The target is the flagellar basal body rod protein FlgB.

Target sequence: MFDSVTSLALESALDGLASRQRAIANNIANVNTPGYHARRVDFEAALTRSVANRDGKSAATTSTSLEPTRLDGSNVNLDTETLSNIDTVLRFQFATQAASGPFNSIRTALRSN

Starting binder: MTKAEALRILRRIRRLVRENLDNMERLQRQVGGFSEAMRRLLAENREQFERQIRQALRDVREA

In silico complex, binder last:
């Protein structure tokens, strides 16, 4: 029987990280756009629960930042976005370094077939 | 799991990793913030992942 939890968890994590990176890029591109509210992508808690339940699939959610707005109505904070970008990169590096586990699970599942 | 299913999963993982790396490169060019040491670490991690995924794809194709 194929155990897909680790492979699905890796896919879910990478999808969430890509979504988060796109949101960060969009926030930064709109730092001076009047009325623009920064978006945040959250997925780690849902992924953790999904893995605990032996599933591995999870969806990221996007929400609007509640940081204070400036006079132009924008609430994009470049310091926050820069720190979020660095954090996202580090999480991505961890996920790719951990990929050997899911790859071994796929190899094992194929042989057990 | 079938060979076709394994290939589909591995190719999707590869696509997602490449998407993340492209986004990181694009953002680094727009904003900066990574030292040369961090950029080198990212390149080394990319090379390691590409070796791993190539080997995994070969293993599945030849299974």
């Amino acid at each position: 029987m194929f155990d897909s939890v680790t492979s699905l968890a890796l896919e879910s994590a990478l999808d969430g990280l890509a979504s988060r990176q796109r949101a960060i890029a969009n926030n930064i591109a709109n730092v001076n756009t009047p009325g623009y509210h920064a978006r945040r992508v959250d997925f780690e808690a849902a992924l953790t629960r999904s893995v605990a339940n032996r599933d591995g699939k999870s969806a990221a959610t996007t929400s609007t930042s509640l940081e204070p707005t400036r006079l132009d109505g924008s609430n994009v904070n470049l310091d926050t976005e820069t720190l979020s970008n660095i954090d996202t990169v580090l999480r991505f590096q961890f996920a790719t370094q951990a990929a050997s586990g899911p790859f071994n699970s796929i190899r094992t599942a194929l042989r057990s077939n | 799991m079938t060979k076709a299913e394994a290939l589909r999963i591995l190719r999707r993982i590869r696509r997602l990793v490449r998407e993340n790396l492209d986004n990181m490169e694009r953002l680094q060019r727009q904003v900066g913030g990574f030292s040369e040491a961090m950029r080198r670490l990212l390149a080394e991690n990319r090379e390691q992942f590409e070796r791993q995924i190539r080997q995994a794809l070969r293993d599945v194709r030849e299974a």

Every structure and effect described here is computed by a structural model, plausible but not confirmed by measurement.

The first mutant of the binder has threonine in place of Ile13, isoleucine in place of Phe34 and asparagine in place of Phe49. Ile13 touches the target's Leu10 and Phe103, Phe34 its Val89, and Phe49 its Phe103. The predicted effect is negative. Thr13 keeps only Phe103, Ile34 has no stable partner, and Asn49 meets Thr96 instead. Smaller or more polar side chains probably cover this hydrophobic surface less well.

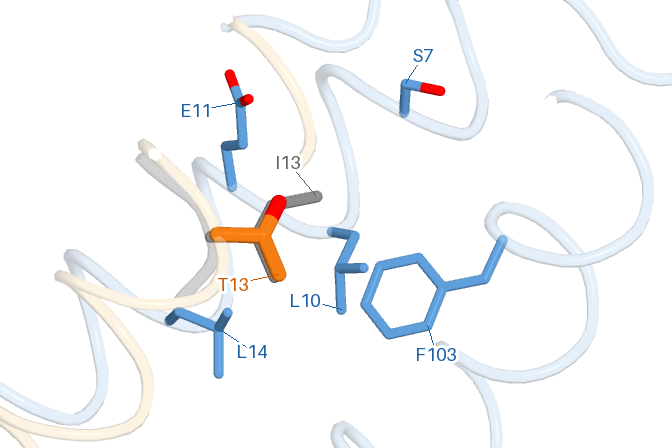
Threonine (orange) in place of Ile13 (gray), with the target's Leu10, Leu14 and Phe103 (blue). Only one of the repeated predictions is pictured each time, with dashes for its possible hydrogen bonds; only those that persist from model to model count as bonds in the text.

The starting design, still the current lead, next receives valine in place of Met24, glutamine in place of Val31 and threonine in place of Gln52. Met24 lies against the target's Gln21, Val89 and Phe92, Val31 against Ile28, and Gln52 against Phe103. Here the predicted effect is negative. The other two positions keep their partners, but Val24 loses Phe92 and a backbone hydrogen bond to Gln21, perhaps because it lacks methionine's reach.

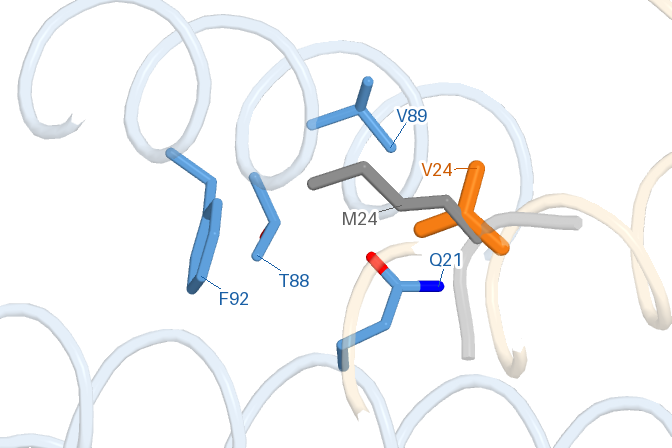
Valine in place of Met24, with the target's Gln21, Val89 and Phe92.

Methionine in place of Arg12, valine in place of Asn23 and isoleucine in place of Met24 come together. Arg12 forms a salt bridge with the target's Glu11, while Asn23 and Met24 both touch Gln21. The combination has a negative predicted effect. Met12 cannot pair with a charge, and Ile24 keeps Val89 and Phe92 but gives up Gln21. Either loss could contribute.

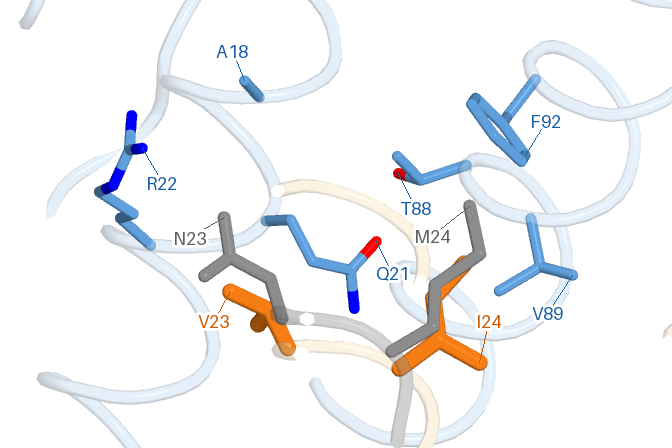
Isoleucine in place of Met24 and valine in place of Asn23, with the target's Gln21, Val89 and Phe92.

Another mutant puts phenylalanine in place of both Leu21, which touches the target's Phe92, and Leu27, which touches Ala25 and Asn85. The predicted effect is neutral, and the current lead stays. Phe21 retains Phe92, while Phe27 trades Ala25 for Ile28. The rings seem to fit without adding much.

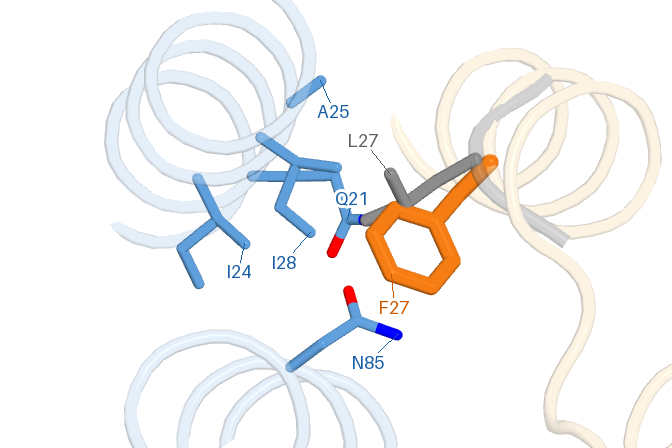
Phenylalanine in place of Leu27, with the target's Ala25, Ile28 and Asn85.

Leucine in place of Met1 is paired with alanine in place of Arg12. Met1 rests on the target's Phe2, and Arg12 bridges to Glu11. The predicted effect comes out negative. Leu1 adds Ile106, but Ala12 only grazes Glu11. Removing this arginine has again accompanied a setback, suggesting that the acidic patch prefers a positive partner.

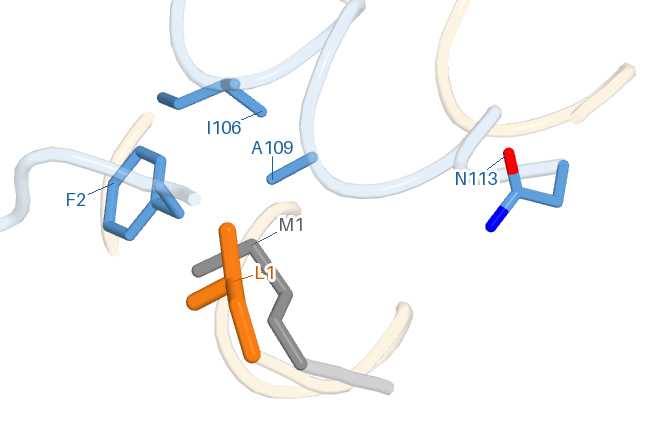
Leucine in place of Met1, with the target's Phe2 and Ile106.

Next come isoleucine in place of Val31 and glutamate in place of Met38. Val31 contacts the target's Ile28, while Met38, on the binder's second helix, only brushes Leu90 and Gln93. The predicted effect is positive, and this mutant becomes the current lead. Ile31 reaches Thr82 as well as Ile28, Glu38 has no regular partner, and the binder's Arg12 gains a salt bridge to the target's Asp15. Isoleucine's extra carbon may improve the fit, though the edits share the credit.

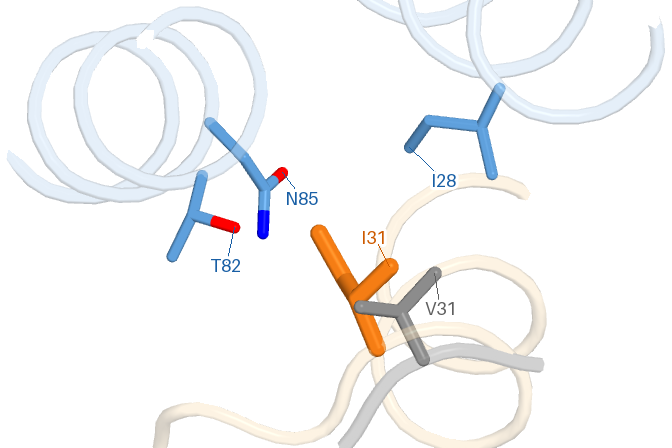
Isoleucine in place of Val31, with the target's Ile28, Thr82 and Asn85.

That design now takes glycine in place of Leu27, glutamine in place of Asn45 and lysine in place of Gln52. Leu27 touches the target's Gln21, Ile24, Ala25 and Asn85. Asn45 hydrogen-bonds to Thr96, and Gln52 to the backbone of Ser100 while touching Phe103. Their joint predicted effect is negative. Gly27 loses contact, Gln45 merely skims Gln93, and Lys52 bonds to the backbone of Thr96. The longer amide at 45 may be poorly placed to make asparagine's bond.

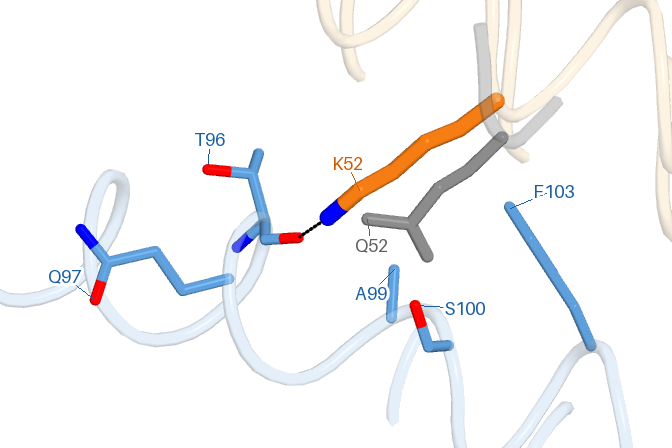
Lysine in place of Gln52, with the target's Thr96, Ser100 and Phe103.

The following mutant carries tyrosine in place of Arg12, methionine in place of Leu41 and isoleucine in place of Gln52. Arg12 pairs with the target's Glu11 and Asp15, Leu41 grazes Gln93, and Gln52 meets Ser100 and Phe103. The predicted effect is strongly negative. Met41 settles against Gln93, but Tyr12 offers a hydrogen bond to Asp15 instead of salt bridges, and Ile52 keeps only Phe103. The added hydrophobic surface apparently cannot replace those polar interactions.

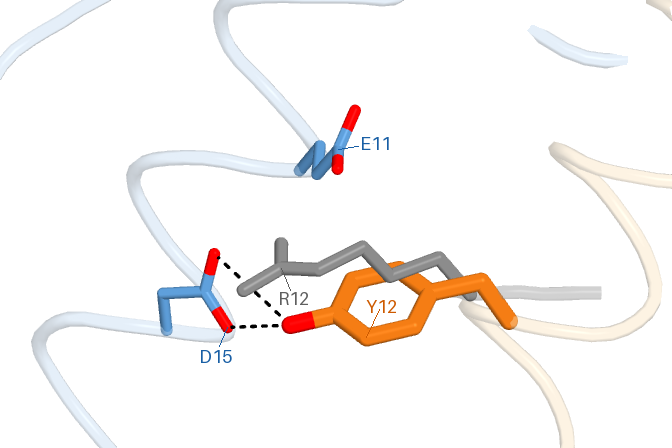
Tyrosine in place of Arg12, with the target's Glu11 and Asp15.

Aspartate in place of Glu19, isoleucine in place of Leu21 and asparagine in place of Ile31 all alter the binder's first helix. Glu19 touches the target's Ala18 and pairs with Arg22, Leu21 touches Phe92, and Ile31 meets Ile28 and Thr82. A large negative effect is predicted. The model cannot place this binder reliably, so there are no new contacts to explain the result.

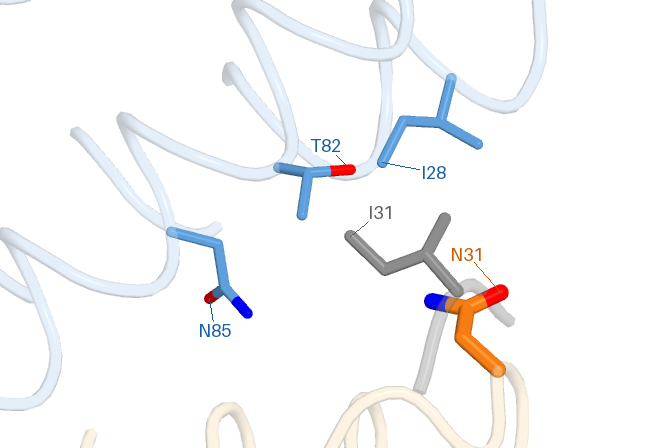
Asparagine in place of Ile31, overlaid on the earlier design's pose, with the target's Ile28 and Thr82.

Isoleucine in place of Thr2 joins glutamate in place of Phe34 and valine in place of Ile53. Thr2 brushes the target's Leu110, Phe34 lies on Val89, and Ile53 on Phe103. The predicted effect is negative, and by a wide margin. Ile2 and Val53 keep the same neighbors, but Glu34 leaves Val89. A charge probably suits that nonpolar spot poorly, and valine may cover Phe103 less fully.

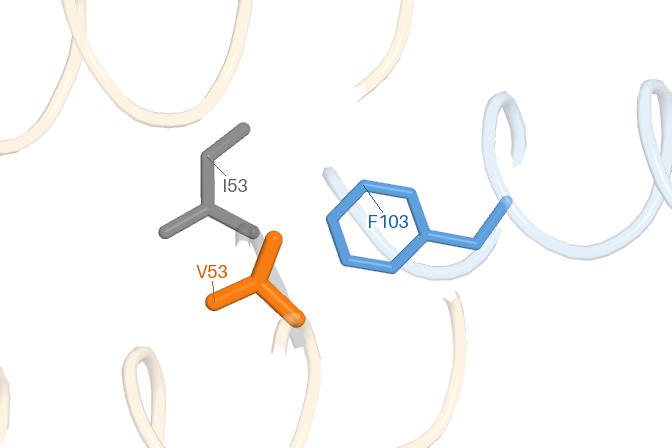
Valine in place of Ile53, with the target's Phe103.

Glycine in place of Leu27 and glutamine in place of Asn45 return, this time with Gln52 unchanged. Leu27 sits by the target's Gln21, Ile24, Ala25 and Asn85, and Asn45 bonds to Thr96. The pair has a strongly negative predicted effect. Gly27 again has no lasting contact, and Gln45 exchanges the Thr96 bond for contact with Gln93. The version that included Lys52 fared less badly, so lysine may have softened the loss.

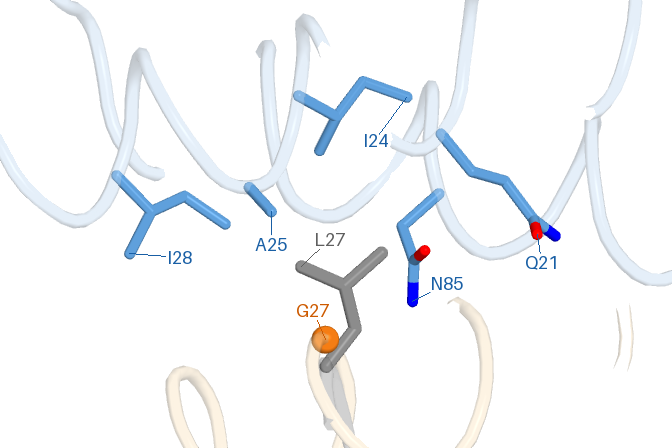
Glycine in place of Leu27, with the target's Gln21, Ile24, Ala25 and Asn85.

Histidine in place of Leu16 is tried with isoleucine in place of Gln52. Leu16 lies against the target's Glu11, Leu14 and Asp15, and Gln52 against Phe103, with a bond to Ser100. The predicted effect is negative. His16 hydrogen-bonds to both acids but loses Leu14, Ile52 loses the Ser100 bond, and the binder moves on the target. The new hydrogen bonds may not repay the lost hydrophobic contact.

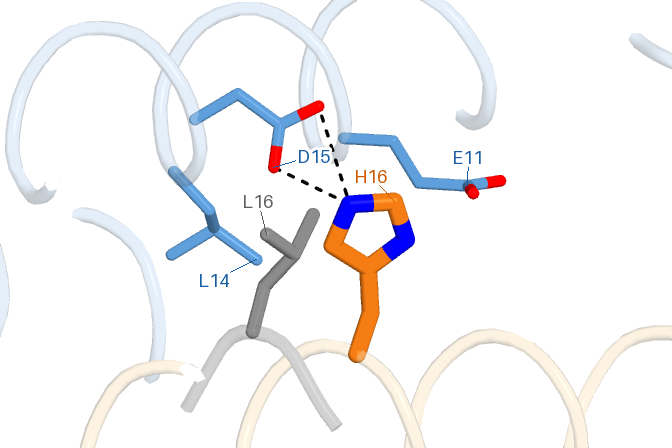
Histidine in place of Leu16, with the target's Glu11, Leu14 and Asp15.

On the second helix, one mutant has phenylalanine in place of Asn45 and glycine in place of Asp59. Asn45 bonds to the target's Thr96, and Asp59 forms a salt bridge with Arg107. The predicted effect proves sharply negative. No trustworthy arrangement of the complex emerges, so any reason is tentative, but neither new side chain could make its predecessor's polar interaction.

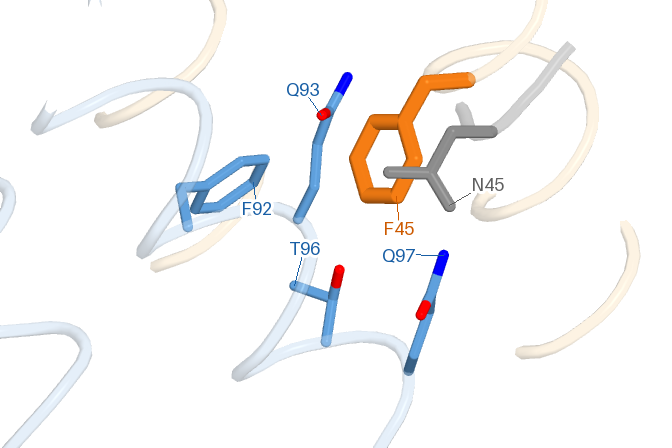
Phenylalanine in place of Asn45, with the target's Phe92, Gln93 and Thr96.

Valine in place of Ile31 restores the starting residue, alongside glutamate in place of Arg61. Ile31 touches the target's Ile28 and Thr82, whereas Arg61 has no consistent partner. The model predicts a negative effect. Val31 loses Thr82, and Glu61 stays out of the interface. This supports isoleucine at 31, although the charge reversal could also matter.

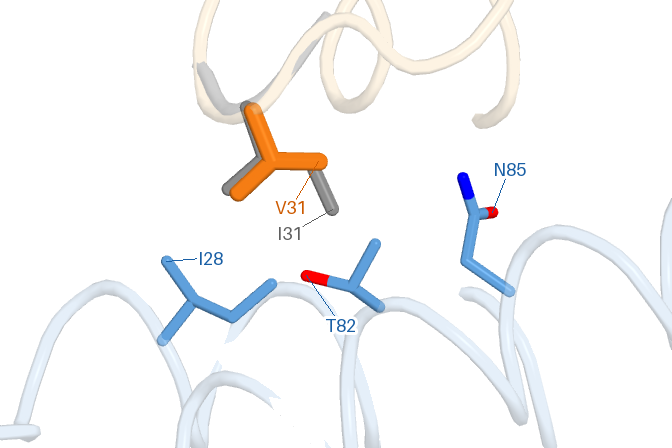
Valine in place of Ile31, with the target's Ile28 and Thr82.

Next are methionine in place of Leu21, serine in place of Phe34 and glycine in place of Ala63. The old residues touch the target's Phe92, Val89 and Leu110, respectively. Together they have a large negative predicted effect. Met21 keeps Phe92, but Ser34 and Gly63 both lose contact, probably leaving nonpolar surface uncovered at either end of the site.

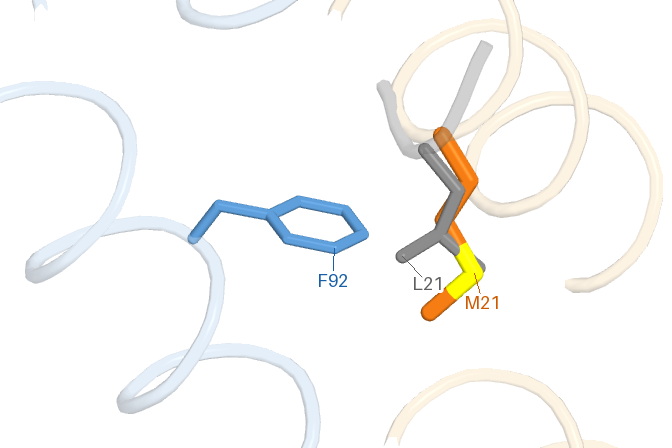
Methionine in place of Leu21, with the target's Phe92.

Arginine in place of Glu19 is combined with glycine in place of Leu27. Glu19 meets the target's Ala18 and Arg22, and Leu27 its Gln21, Ile24, Ala25 and Asn85. The predicted effect is positive, and both edits pass into the current lead. Arg19 forms salt bridges with Glu11 and Asp15, and the backbone of Gly27 hydrogen-bonds to Gln21. Glycine here accompanied losses when paired with Gln45, so its value probably depends on context. It may let the helix approach more closely as arginine engages the acids.

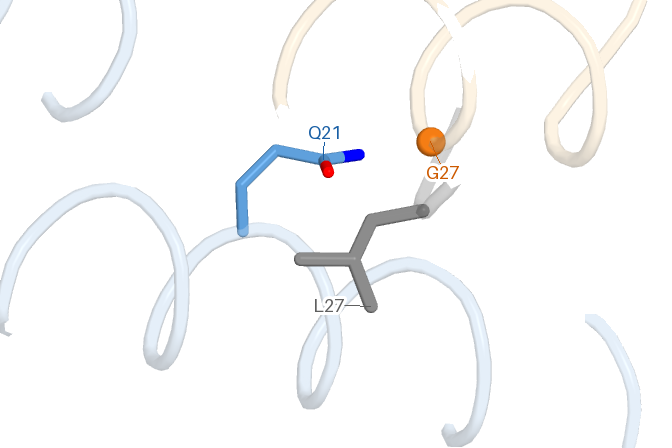
Glycine in place of Leu27, with the old binder overlaid on the new pose and the target's Gln21.

This design receives serine in place of Arg19, leucine in place of Ile31 and histidine in place of Phe34. Arg19 pairs with the target's Glu11 and Asp15, Ile31 now touches Ala25 and Ile28, and Phe34 grazes Thr82. The predicted effect is negative. Leu31 keeps both partners, while Ser19 and His34 hold none. The missing salt bridges are the likeliest cause.

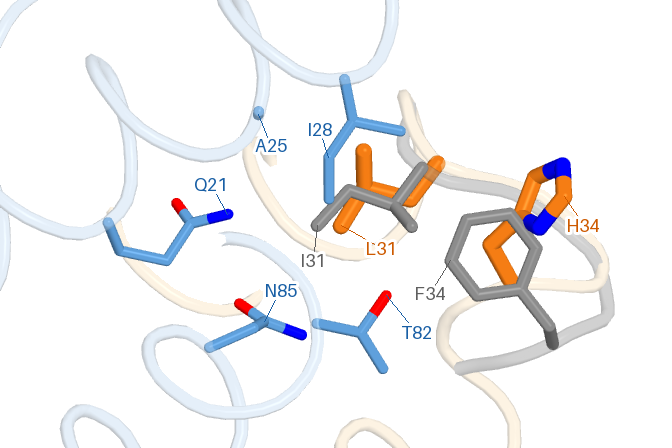
Leucine in place of Ile31 and histidine in place of Phe34, with the target's Ala25, Ile28 and Thr82.

Another mutant has phenylalanine in place of Lys3, lysine in place of Gln52 and phenylalanine in place of Leu57. Lys3 skims the target's Leu110, Gln52 bonds to Ser100 and touches Phe103, and Leu57 makes no regular contact. The predicted effect is positive, and all three edits join the current lead. Phe3 rests on Leu110, Lys52 keeps Phe103 without the hydrogen bond, and Phe57 stays clear of the target. Better coverage of Leu110 is a plausible reason, though no edit is isolated.

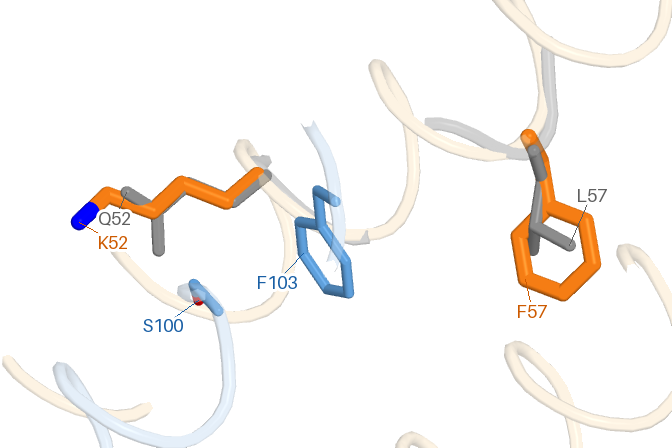
Lysine in place of Gln52 and phenylalanine in place of Leu57, with the target's Ser100 and Phe103.

Serine in place of Gly27 comes with tryptophan in place of Leu41 and glutamate in place of Asp59. The backbone of Gly27 bonds to the target's Gln21, Leu41 touches Val89, and Asp59 pairs with Arg107. The predicted effect is strongly negative. Each new residue keeps its partner, but the binder changes position, and its Asn20 loses the target's Leu14 and Asp15. The added bulk may push a close-fitting interface out of register.

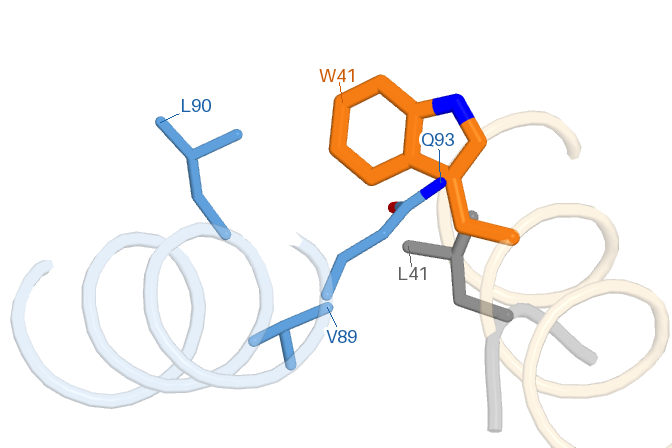
Tryptophan in place of Leu41, with the target's Val89, Leu90 and Gln93.

The best design overall is therefore the one carrying Phe3, Arg19, Gly27, Ile31, Glu38, Lys52 and Phe57. Its predicted improvement over the start is large, and its interface is modelled with confidence.

Final binder: MTFAEALRILRRIRRLVRRNLDNMERGQRQIGGFSEAERRLLAENREQFERKIRQAFRDVREA

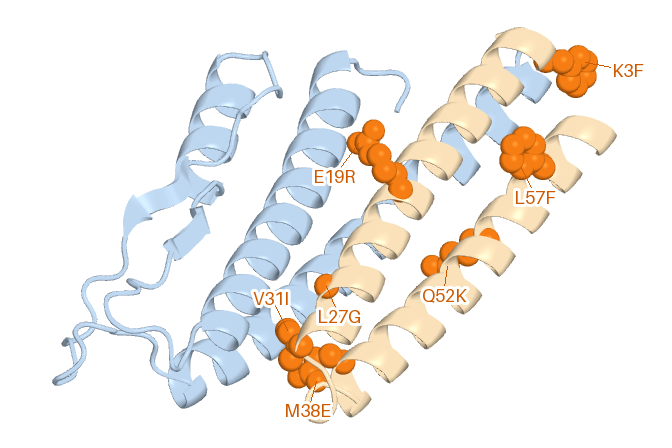
The final complex, with the target pale blue, the binder pale orange and side chains that differ from the start as orange spheres.

For FlgB, the predictions favor broad hydrophobic coverage from both binder helices. The binder's Leu10, Ile13, Ile53 and Ala56 surround the target's Phe103, its Leu21, Met24 and Leu42 cover Phe92, and its Phe3, Val60 and Ala63 meet Leu110. Leucine at binder position 16 suits the target's Leu14, while Ile31 and Phe34 suit its Ile28.

The favored polar side chains match specific partners: arginines at binder positions 12 and 19 for the target's Glu11 and Asp15, asparagine at 45 for Thr96, and an acid at 59 for Arg107. Glycine at 27 is favored only in the company of Arg19.

The predictions discourage removing those arginines, replacing Asn45, making the hydrophobic positions smaller or more polar, and adding bulk at 27 and 41 together in the final design. Because every mutant combines edits, these preferences are firmer as a pattern than for any single position.